The target is endolytic murein transglycosylase from Gammaproteobacteria.

Target sequence: MIGKLFFDKAPELKIVANGMESDKLRQEIGMKPEITHLEGWFAPDTYHYTAGTTDIAILKRAYQQMEKTLEEEWLKRDSDLPYKSAYEMLIMASIIEKETGIDAERTKVASVFVNRLKRNMRLQTDPTVIYGLGDKYRGTIYRSDLNGYTPYNTYQIDGLPPTPIAMPSVASIKAAAHPADTRYLYFVADGTGGHKFSTTLAEHNKAVAQYRRLQQR

Starting binder: DRDVYELLLVITLLNPKISDEELEKYGREAFKKMGKPYTEEKVKKIAKKAKKKTAGSGFFVIPQ

The predicted pose of the binder on its target:
């Protein structure tokens, strides 16, 4: 890993943010005043700096990049999406980000969650449970975790969680803005690194059973 | 507690190789400056959450 060599030999990044309360930090970064949570607002990318660059300057660039991407994709979004705001689209993008890294699947995963929202079905997505558990997550999700309340547990709440759960890539934001046109309501790992998508619970249960048989091998 | 989490999140984004001890020190300093009560266990949990977030974030800071 070259990260240690990077910091050991790199020009000093000026640390200005230390000890700032969240309101002050958001103000220094230049976030819009209605934003109350940092999660999800820093675009994943590589940020180059020179000696004397501040931590705030880098965060400001990352925020400005995310804001621009989100605004552009919000304006270009498909019609008839269930998001009440660009922020909700960012939240959806963060869920897509944690569900798959496969380009071909992002828009299909997005379609499942969009379809569920339109039908007032709970999202029931494991990454939101894990996020809500935080340090209580033991490396696997137990039935008690699914049944327990957190503000993020989409098995127990309706609709989207209250904040992003990751910093979504541009690809995930685009998938949230342009979901595939499907009737899918379910998906499960299929043993190939990808997923089997299903319209009905019966079809989904068959896919789950097939996947479990592969896991037992 | 979220105020401290968000500060530690940005610290770990910018310095992903920060030691647990140093990150926890930043957490304690933040709680003290904000006038908020804390335990060492709470600081450790928040720091751990922040470090997990930067693992695989795709956020890289590189000198030119």
């Amino acid at each position: 890993m070259i990260g240690k060599l990077f910091f050991d030999k790199a020009p000093e990044l000026k640390i200005v943010a230390n000890g700032m309360e969240s309101d002050k930090l958001r103000q220094e970064i230049g976030m819009k005043p209605e934003i109350t949570h940092l999660e999800g607002w820093f675009a994943p990318d590589t940020y180059h700096y020179t000696a004397g660059t501040t931590d705030i300057a880098i965060l400001k660039r990352a925020y400005q990049q995310m804001e621009k991407t989100l605004e552009e994709e919000w304006l270009k979004r498909d019609s008839d999406l269930p998001y009440k705001s660009a922020y909700e689209m960012l939240i959806m993008a963060s869920i897509i980000e944690k569900e798959t890294g496969i380009d071909a699947e992002r828009t299909k995963v997005a379609s499942v969650f969009v379809n569920r929202l339109k039908r007032n079905m709970r999202l029931q997505t494991d990454p939101t449970v894990i996020y809500g558990l935080g340090d209580k997550y033991r490396g696997t999700i137990y039935r008690s975790d699914l049944n327990g309340y957190t503000p993020y547990n989409t098995y127990q709440i309706d609709g989207l969680p209250p904040t992003p759960i990751a910093m979504p890539s541009v690809a995930s934001i685009k998938a949230a803005a342009h979901p595939a046109d499907t009737r899918y309501l379910y998906f499960v790992a299929d043993g190939t690194g990808g997923h089997k998508f299903s319209t009905t619970l019966a079809e989904h249960n068959k896919a789950v059973a097939q996947y479990r048989r592969l896991q037992q091998r | 507690d979220r105020d401290v989490y968000e500060l530690l999140l940005v610290i770990t984004l910018l310095n992903p190789k920060i030691s647990d001890e140093e990150l926890e020190k930043y957490g304690r300093e933040a709680f003290k400056k904000m006038g908020k009560p804390y335990t060492e266990e709470k600081v450790k949990k928040i720091a751990k959450k922040a470090k997990k977030k930067t693992a695989g974030s795709g956020f890289f800071v590189i000198p030119q």

All structures and outcomes described here are computational predictions, not measurements.

## Trial 1: Position 2

In the binder's first helix, R2 rests against target H37 and hydrogen bonds to it and to the backbone of T36. What does R to Q at position 2 do?

The variant ranks far worse, so the starting design remains the running best. It cannot be placed reliably on the target, which leaves no new contacts to inspect, though arginine's reach or charge may matter here.

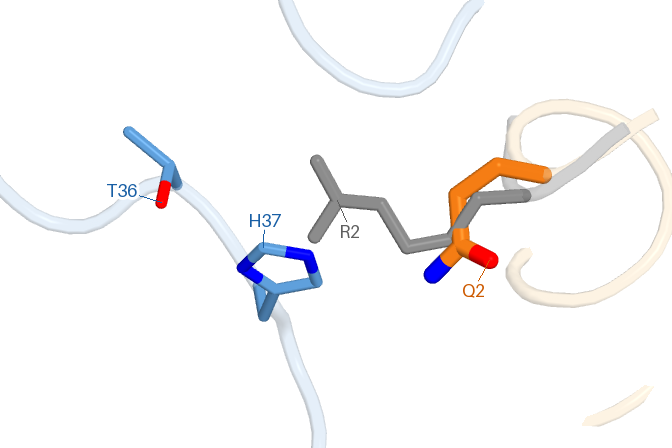
R to Q at position 2, with the old side chain in gray, the new one in orange, and target T36 and H37 in blue. Throughout, dashed lines are the polar contacts of just the one model drawn; the description keeps to bonds found in a majority of the models.

## Trial 2: Position 52

Binder K52, in the third helix, has no lasting contact with the target. How does K to M at position 52 fare?

It is predicted to bind much more tightly and becomes the running best. M52 lies against target Y137, whose aromatic ring probably suits a flexible, nonpolar neighbor better than a charged one. Some first-helix contacts also shift.

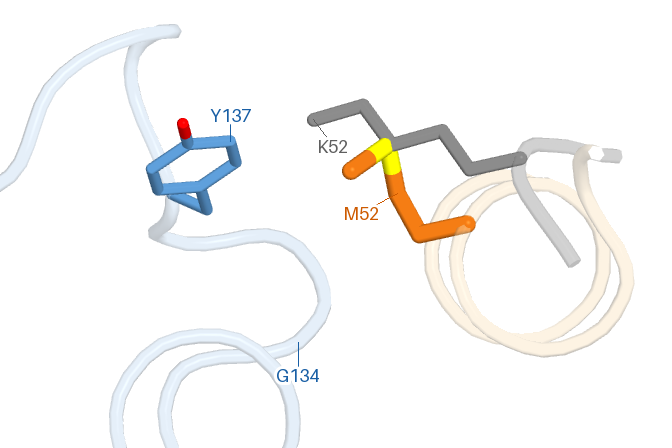
K to M at position 52, with target G134 and Y137.

## Trial 3: Position 55

A55 sits in a binder loop and only grazes target K98. Does A to E at position 55 make a difference?

The ranking hardly moves, and alanine stays. Glutamate also just brushes K98, so a nearby opposite charge does not guarantee a salt bridge.

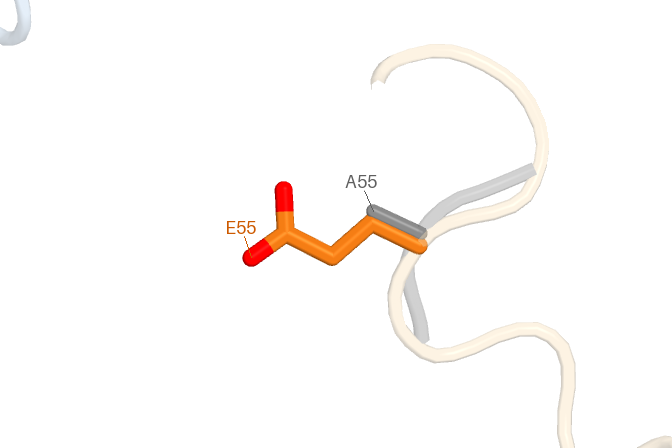
A to E at position 55, with no target residue close enough to draw.

## Trial 4: Position 62

On the binder's strand, I62 touches target T46 and H48 while its backbone pairs with Y47 and Y49. What follows from I to S at position 62?

Predicted binding is about the same, and the running best keeps isoleucine. Serine gives up the side-chain packing but retains the backbone hydrogen bonds, suggesting that strand pairing matters more here.

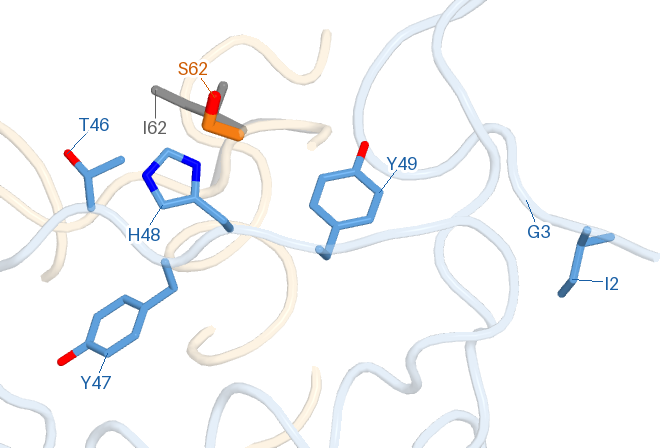
I to S at position 62, with target residues including T46, Y47, H48 and Y49.

## Trial 5: Position 59

F59, on the same binder strand, nestles among target F42, Y47, I58 and A62. What about F to D at position 59?

This mutation underperforms badly in silico and is dropped. No dependable bound arrangement emerges. A likely reason is that aspartate cannot fill the ring's space and brings a charge into hydrophobic surroundings.

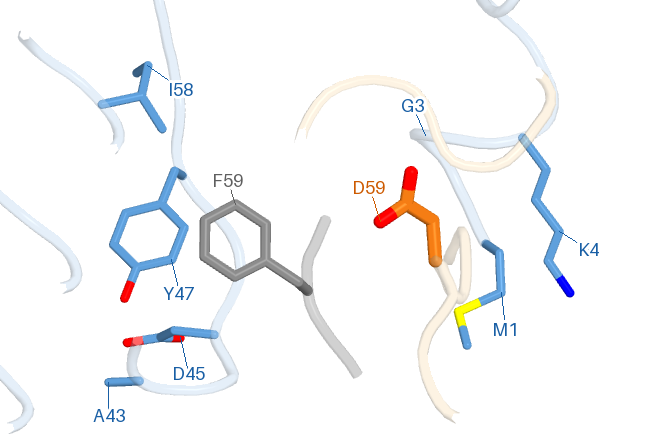
F to D at position 59, overlaid on the earlier design's pose, with target residues including A43, D45, Y47 and I58.

## Trial 6: Position 30

In the binder's second helix, A30 makes only glancing contact with target N18. How does A to E at position 30 play out?

It is expected to reduce affinity, so alanine remains. E30 presses against N18 and hydrogen bonds to the target's G19 backbone, but binder E6, V10 and L14 lose interactions with target L38, L25 and L59, respectively. The larger side chain may nudge the first helix out of place.

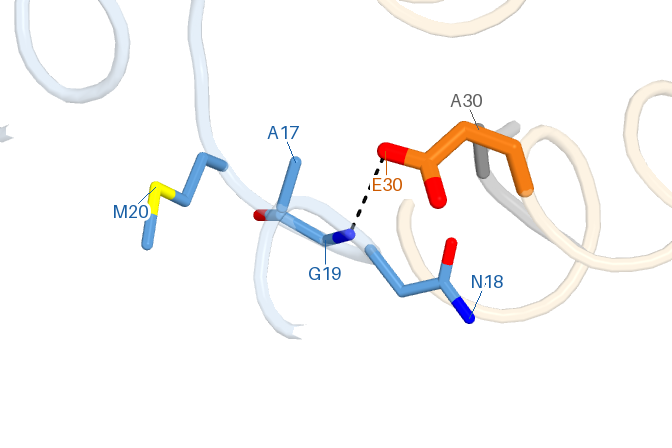
A to E at position 30, with target A17, N18, G19 and M20.

## Trial 7: Position 3

Binder D3, in the first helix, hydrogen bonds to the side chain and backbone of target S22, while touching the similarly charged E21. What happens with D to G at position 3?

The change is predicted to impair binding severely and is set aside. Glycine scarcely reaches S22, binder E6 loses its bond to target L38, and binder V10 parts from target L25. The aspartate's hydrogen bonds apparently outweigh any repulsion, and glycine may also loosen the helix.

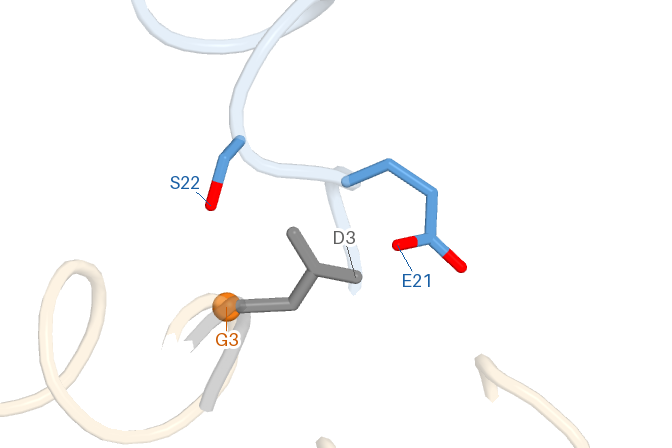
D to G at position 3, with target E21 and S22.

## Trial 8: Position 2

In the running best, binder R2 leans on target H37. Where does R to P at position 2 land?

It ranks worse, and arginine is retained. Proline loses the H37 contact and only skims target S22. Together with the glutamine result, this suggests a preference for a long, positive side chain.

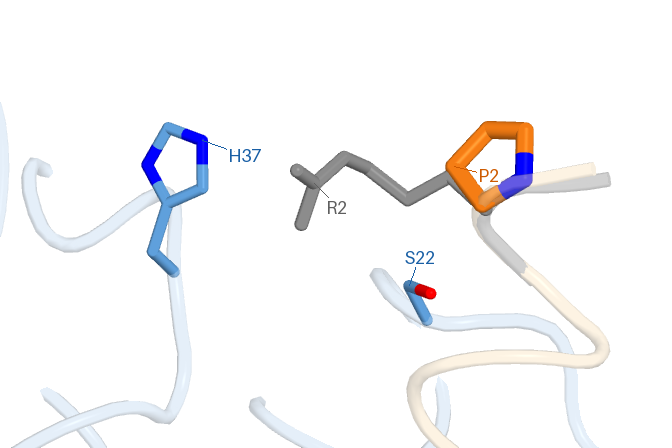
R to P at position 2, with target S22 and H37.

## Trial 9: Position 13

L13, on the binder's first helix, fits against target F42 and M167. What is the effect of L to R at position 13?

Predicted binding is far weaker, and leucine stays. The variant has no trustworthy placement on the target, plausibly because this greasy patch cannot accommodate a long, charged side chain.

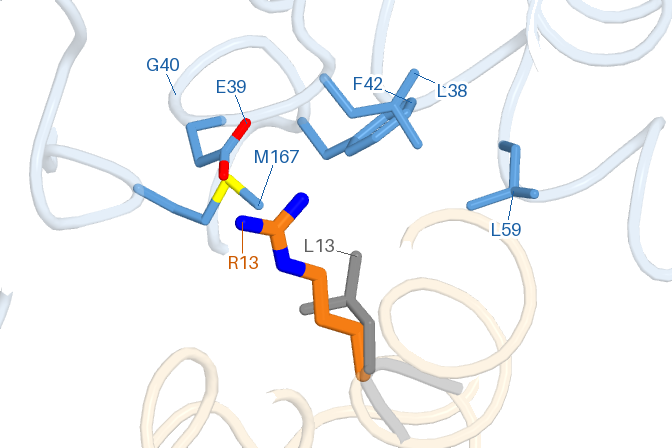
L to R at position 13, overlaid on the earlier design's pose, with target residues including L38, F42, L59 and M167.

## Trial 10: Position 53

From the third helix, binder K53 lies along target Y131 and hydrogen bonds to its backbone. Does K to R at position 53 change anything?

It outperforms the running best in silico and is carried forward. Arginine makes the same kinds of contact with Y131, so the contacts alone do not explain the gain.

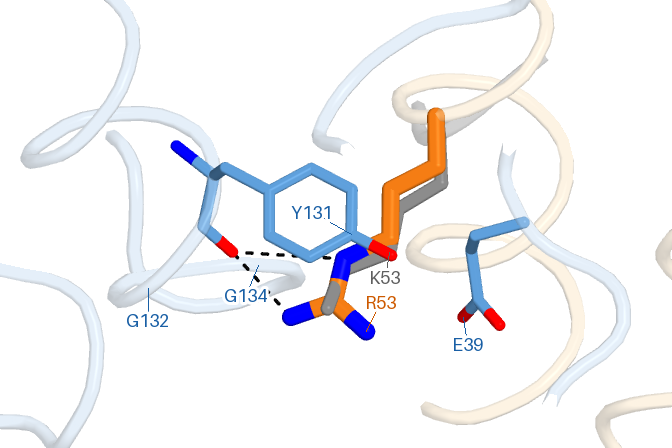
K to R at position 53, with target E39, Y131, G132 and G134.

## Trial 11: Position 7

Binder L7, in the first helix, touches A17 and N18 in a target loop. How does L to N at position 7 compare?

The mutation is expected to enhance affinity and joins the running best. N7 still touches N18 and adds hydrogen bonds to the backbone of target G19 and M20. Binder I11 and Y26 also pick up contacts with N18, although binder V10 loses target L25. The small amide probably satisfies loop backbone groups that leucine cannot.

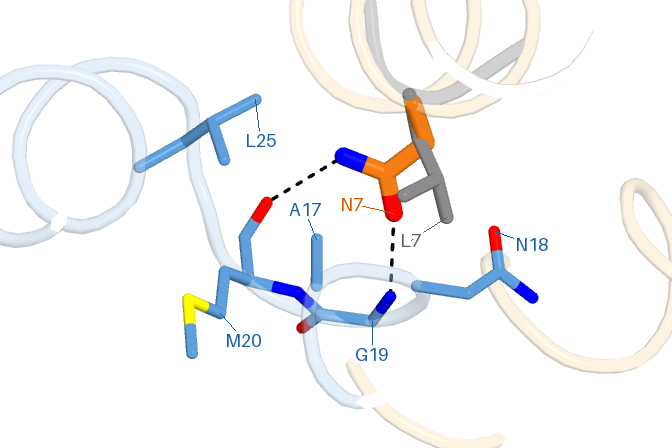
L to N at position 7, with target A17, N18, G19, M20 and L25.

## Trial 12: Position 7

Binder N7 now meets target N18 and bonds to the G19 and M20 backbone. What comes of N to K at position 7?

This variant is predicted to bind more weakly, so asparagine stays. Lysine stretches across target A17, N18, M20 and L25 and keeps the M20 bond, but loses the one to G19. Binder K33 and M34 also shed interactions with this loop. A close polar fit seems to count for more than broad contact.

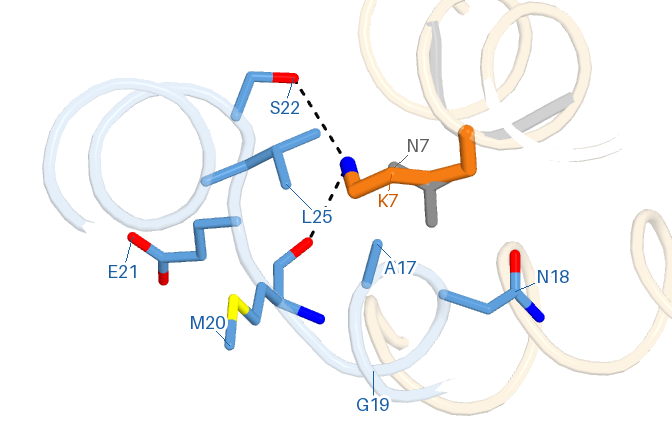
N to K at position 7, with target A17 through S22 and L25.

## Trial 13: Position 33

On the binder's second helix, K33 hydrogen bonds to the backbone of target N18 and rests on G19. What does K to R at position 33 do?

The two designs rank about equally, and lysine is kept. Arginine reproduces those contacts, while a new hydrogen bond from binder E29 to target N18 brings no evident benefit.

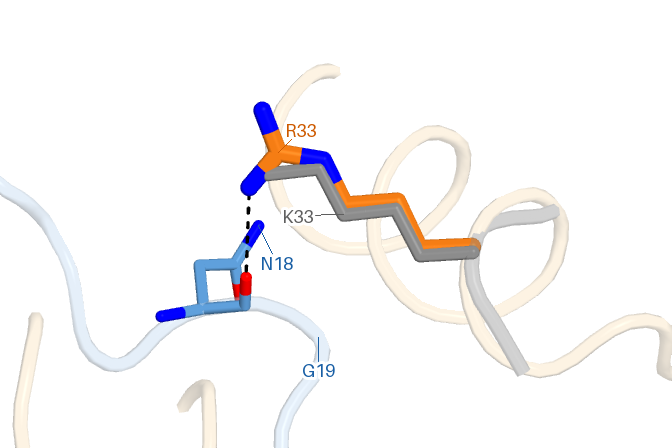
K to R at position 33, with target N18 and G19.

## Trial 14: Position 17

K17 lies in a binder loop without a consistent partner on the target. How does K to D at position 17 turn out?

Expected affinity is essentially unchanged, and the running best stands. Aspartate finds no steady partner either, which probably explains why reversing the charge is tolerated.

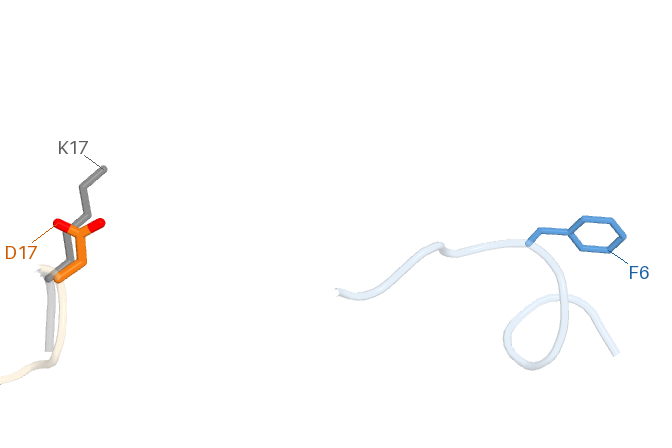
K to D at position 17, with target F6.

## Trial 15: Position 34

Binder M34, in the second helix, lies across target G19, M20 and E21. What about M to L at position 34?

It performs similarly in silico, so methionine remains. Leucine touches G19 and E21 but not M20, and binder R2 gains a hydrogen bond to target S22. Either nonpolar side chain seems adequate here.

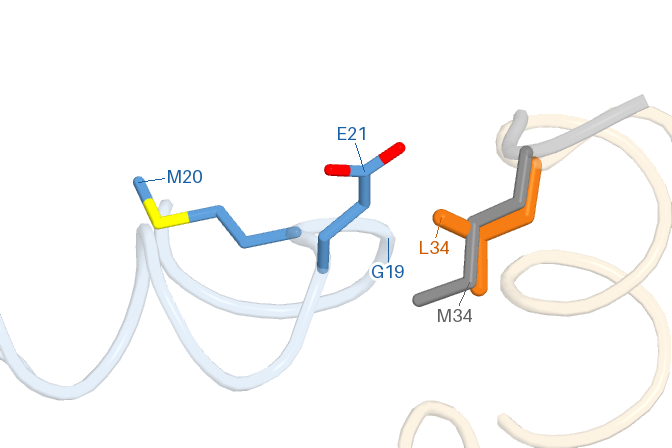
M to L at position 34, with target G19, M20 and E21.

## What this target wants

The best design overall ranks far better than the start. It carries K to M at position 52, K to R at position 53 and L to N at position 7.

Final binder: DRDVYENLLVITLLNPKISDEELEKYGREAFKKMGKPYTEEKVKKIAKKAKMRTAGSGFFVIPQ

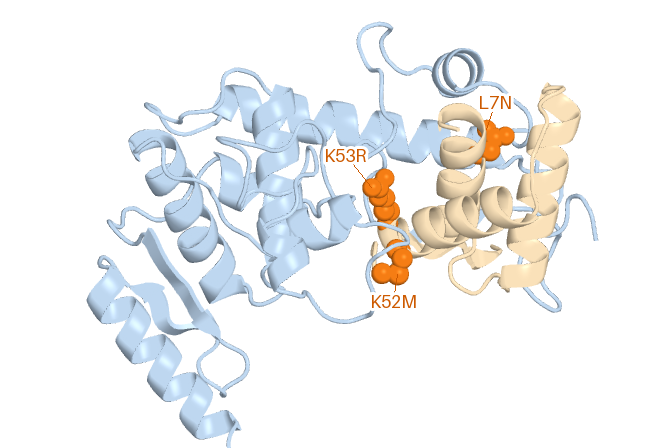
The final complex, with the target in pale blue, the binder in pale orange and the side chains that differ from the start as orange spheres.

The predictions favor hydrophobic side chains at binder positions 13 and 59, where leucine and phenylalanine meet the patch around target F42. Along the target loop from N18 to S22, they favor short hydrogen-bonding side chains, namely binder D3 and N7. They also prefer arginine at position 2 beside target H37 and E39, methionine at 52 against target Y137, and arginine at 53 against target Y131.

The binder's strand pairs with target D45, Y47 and Y49 through its backbone, and position 62 accepts serine as well as isoleucine. Binder positions 17, 33, 34 and 55 also tolerate the one substitution tried at each.

The changes to avoid, according to these predictions, are charges in the hydrophobic patch, loss of binder R2 or D3, and long, charged side chains at positions 7 and 30, where new contacts come at the expense of existing ones.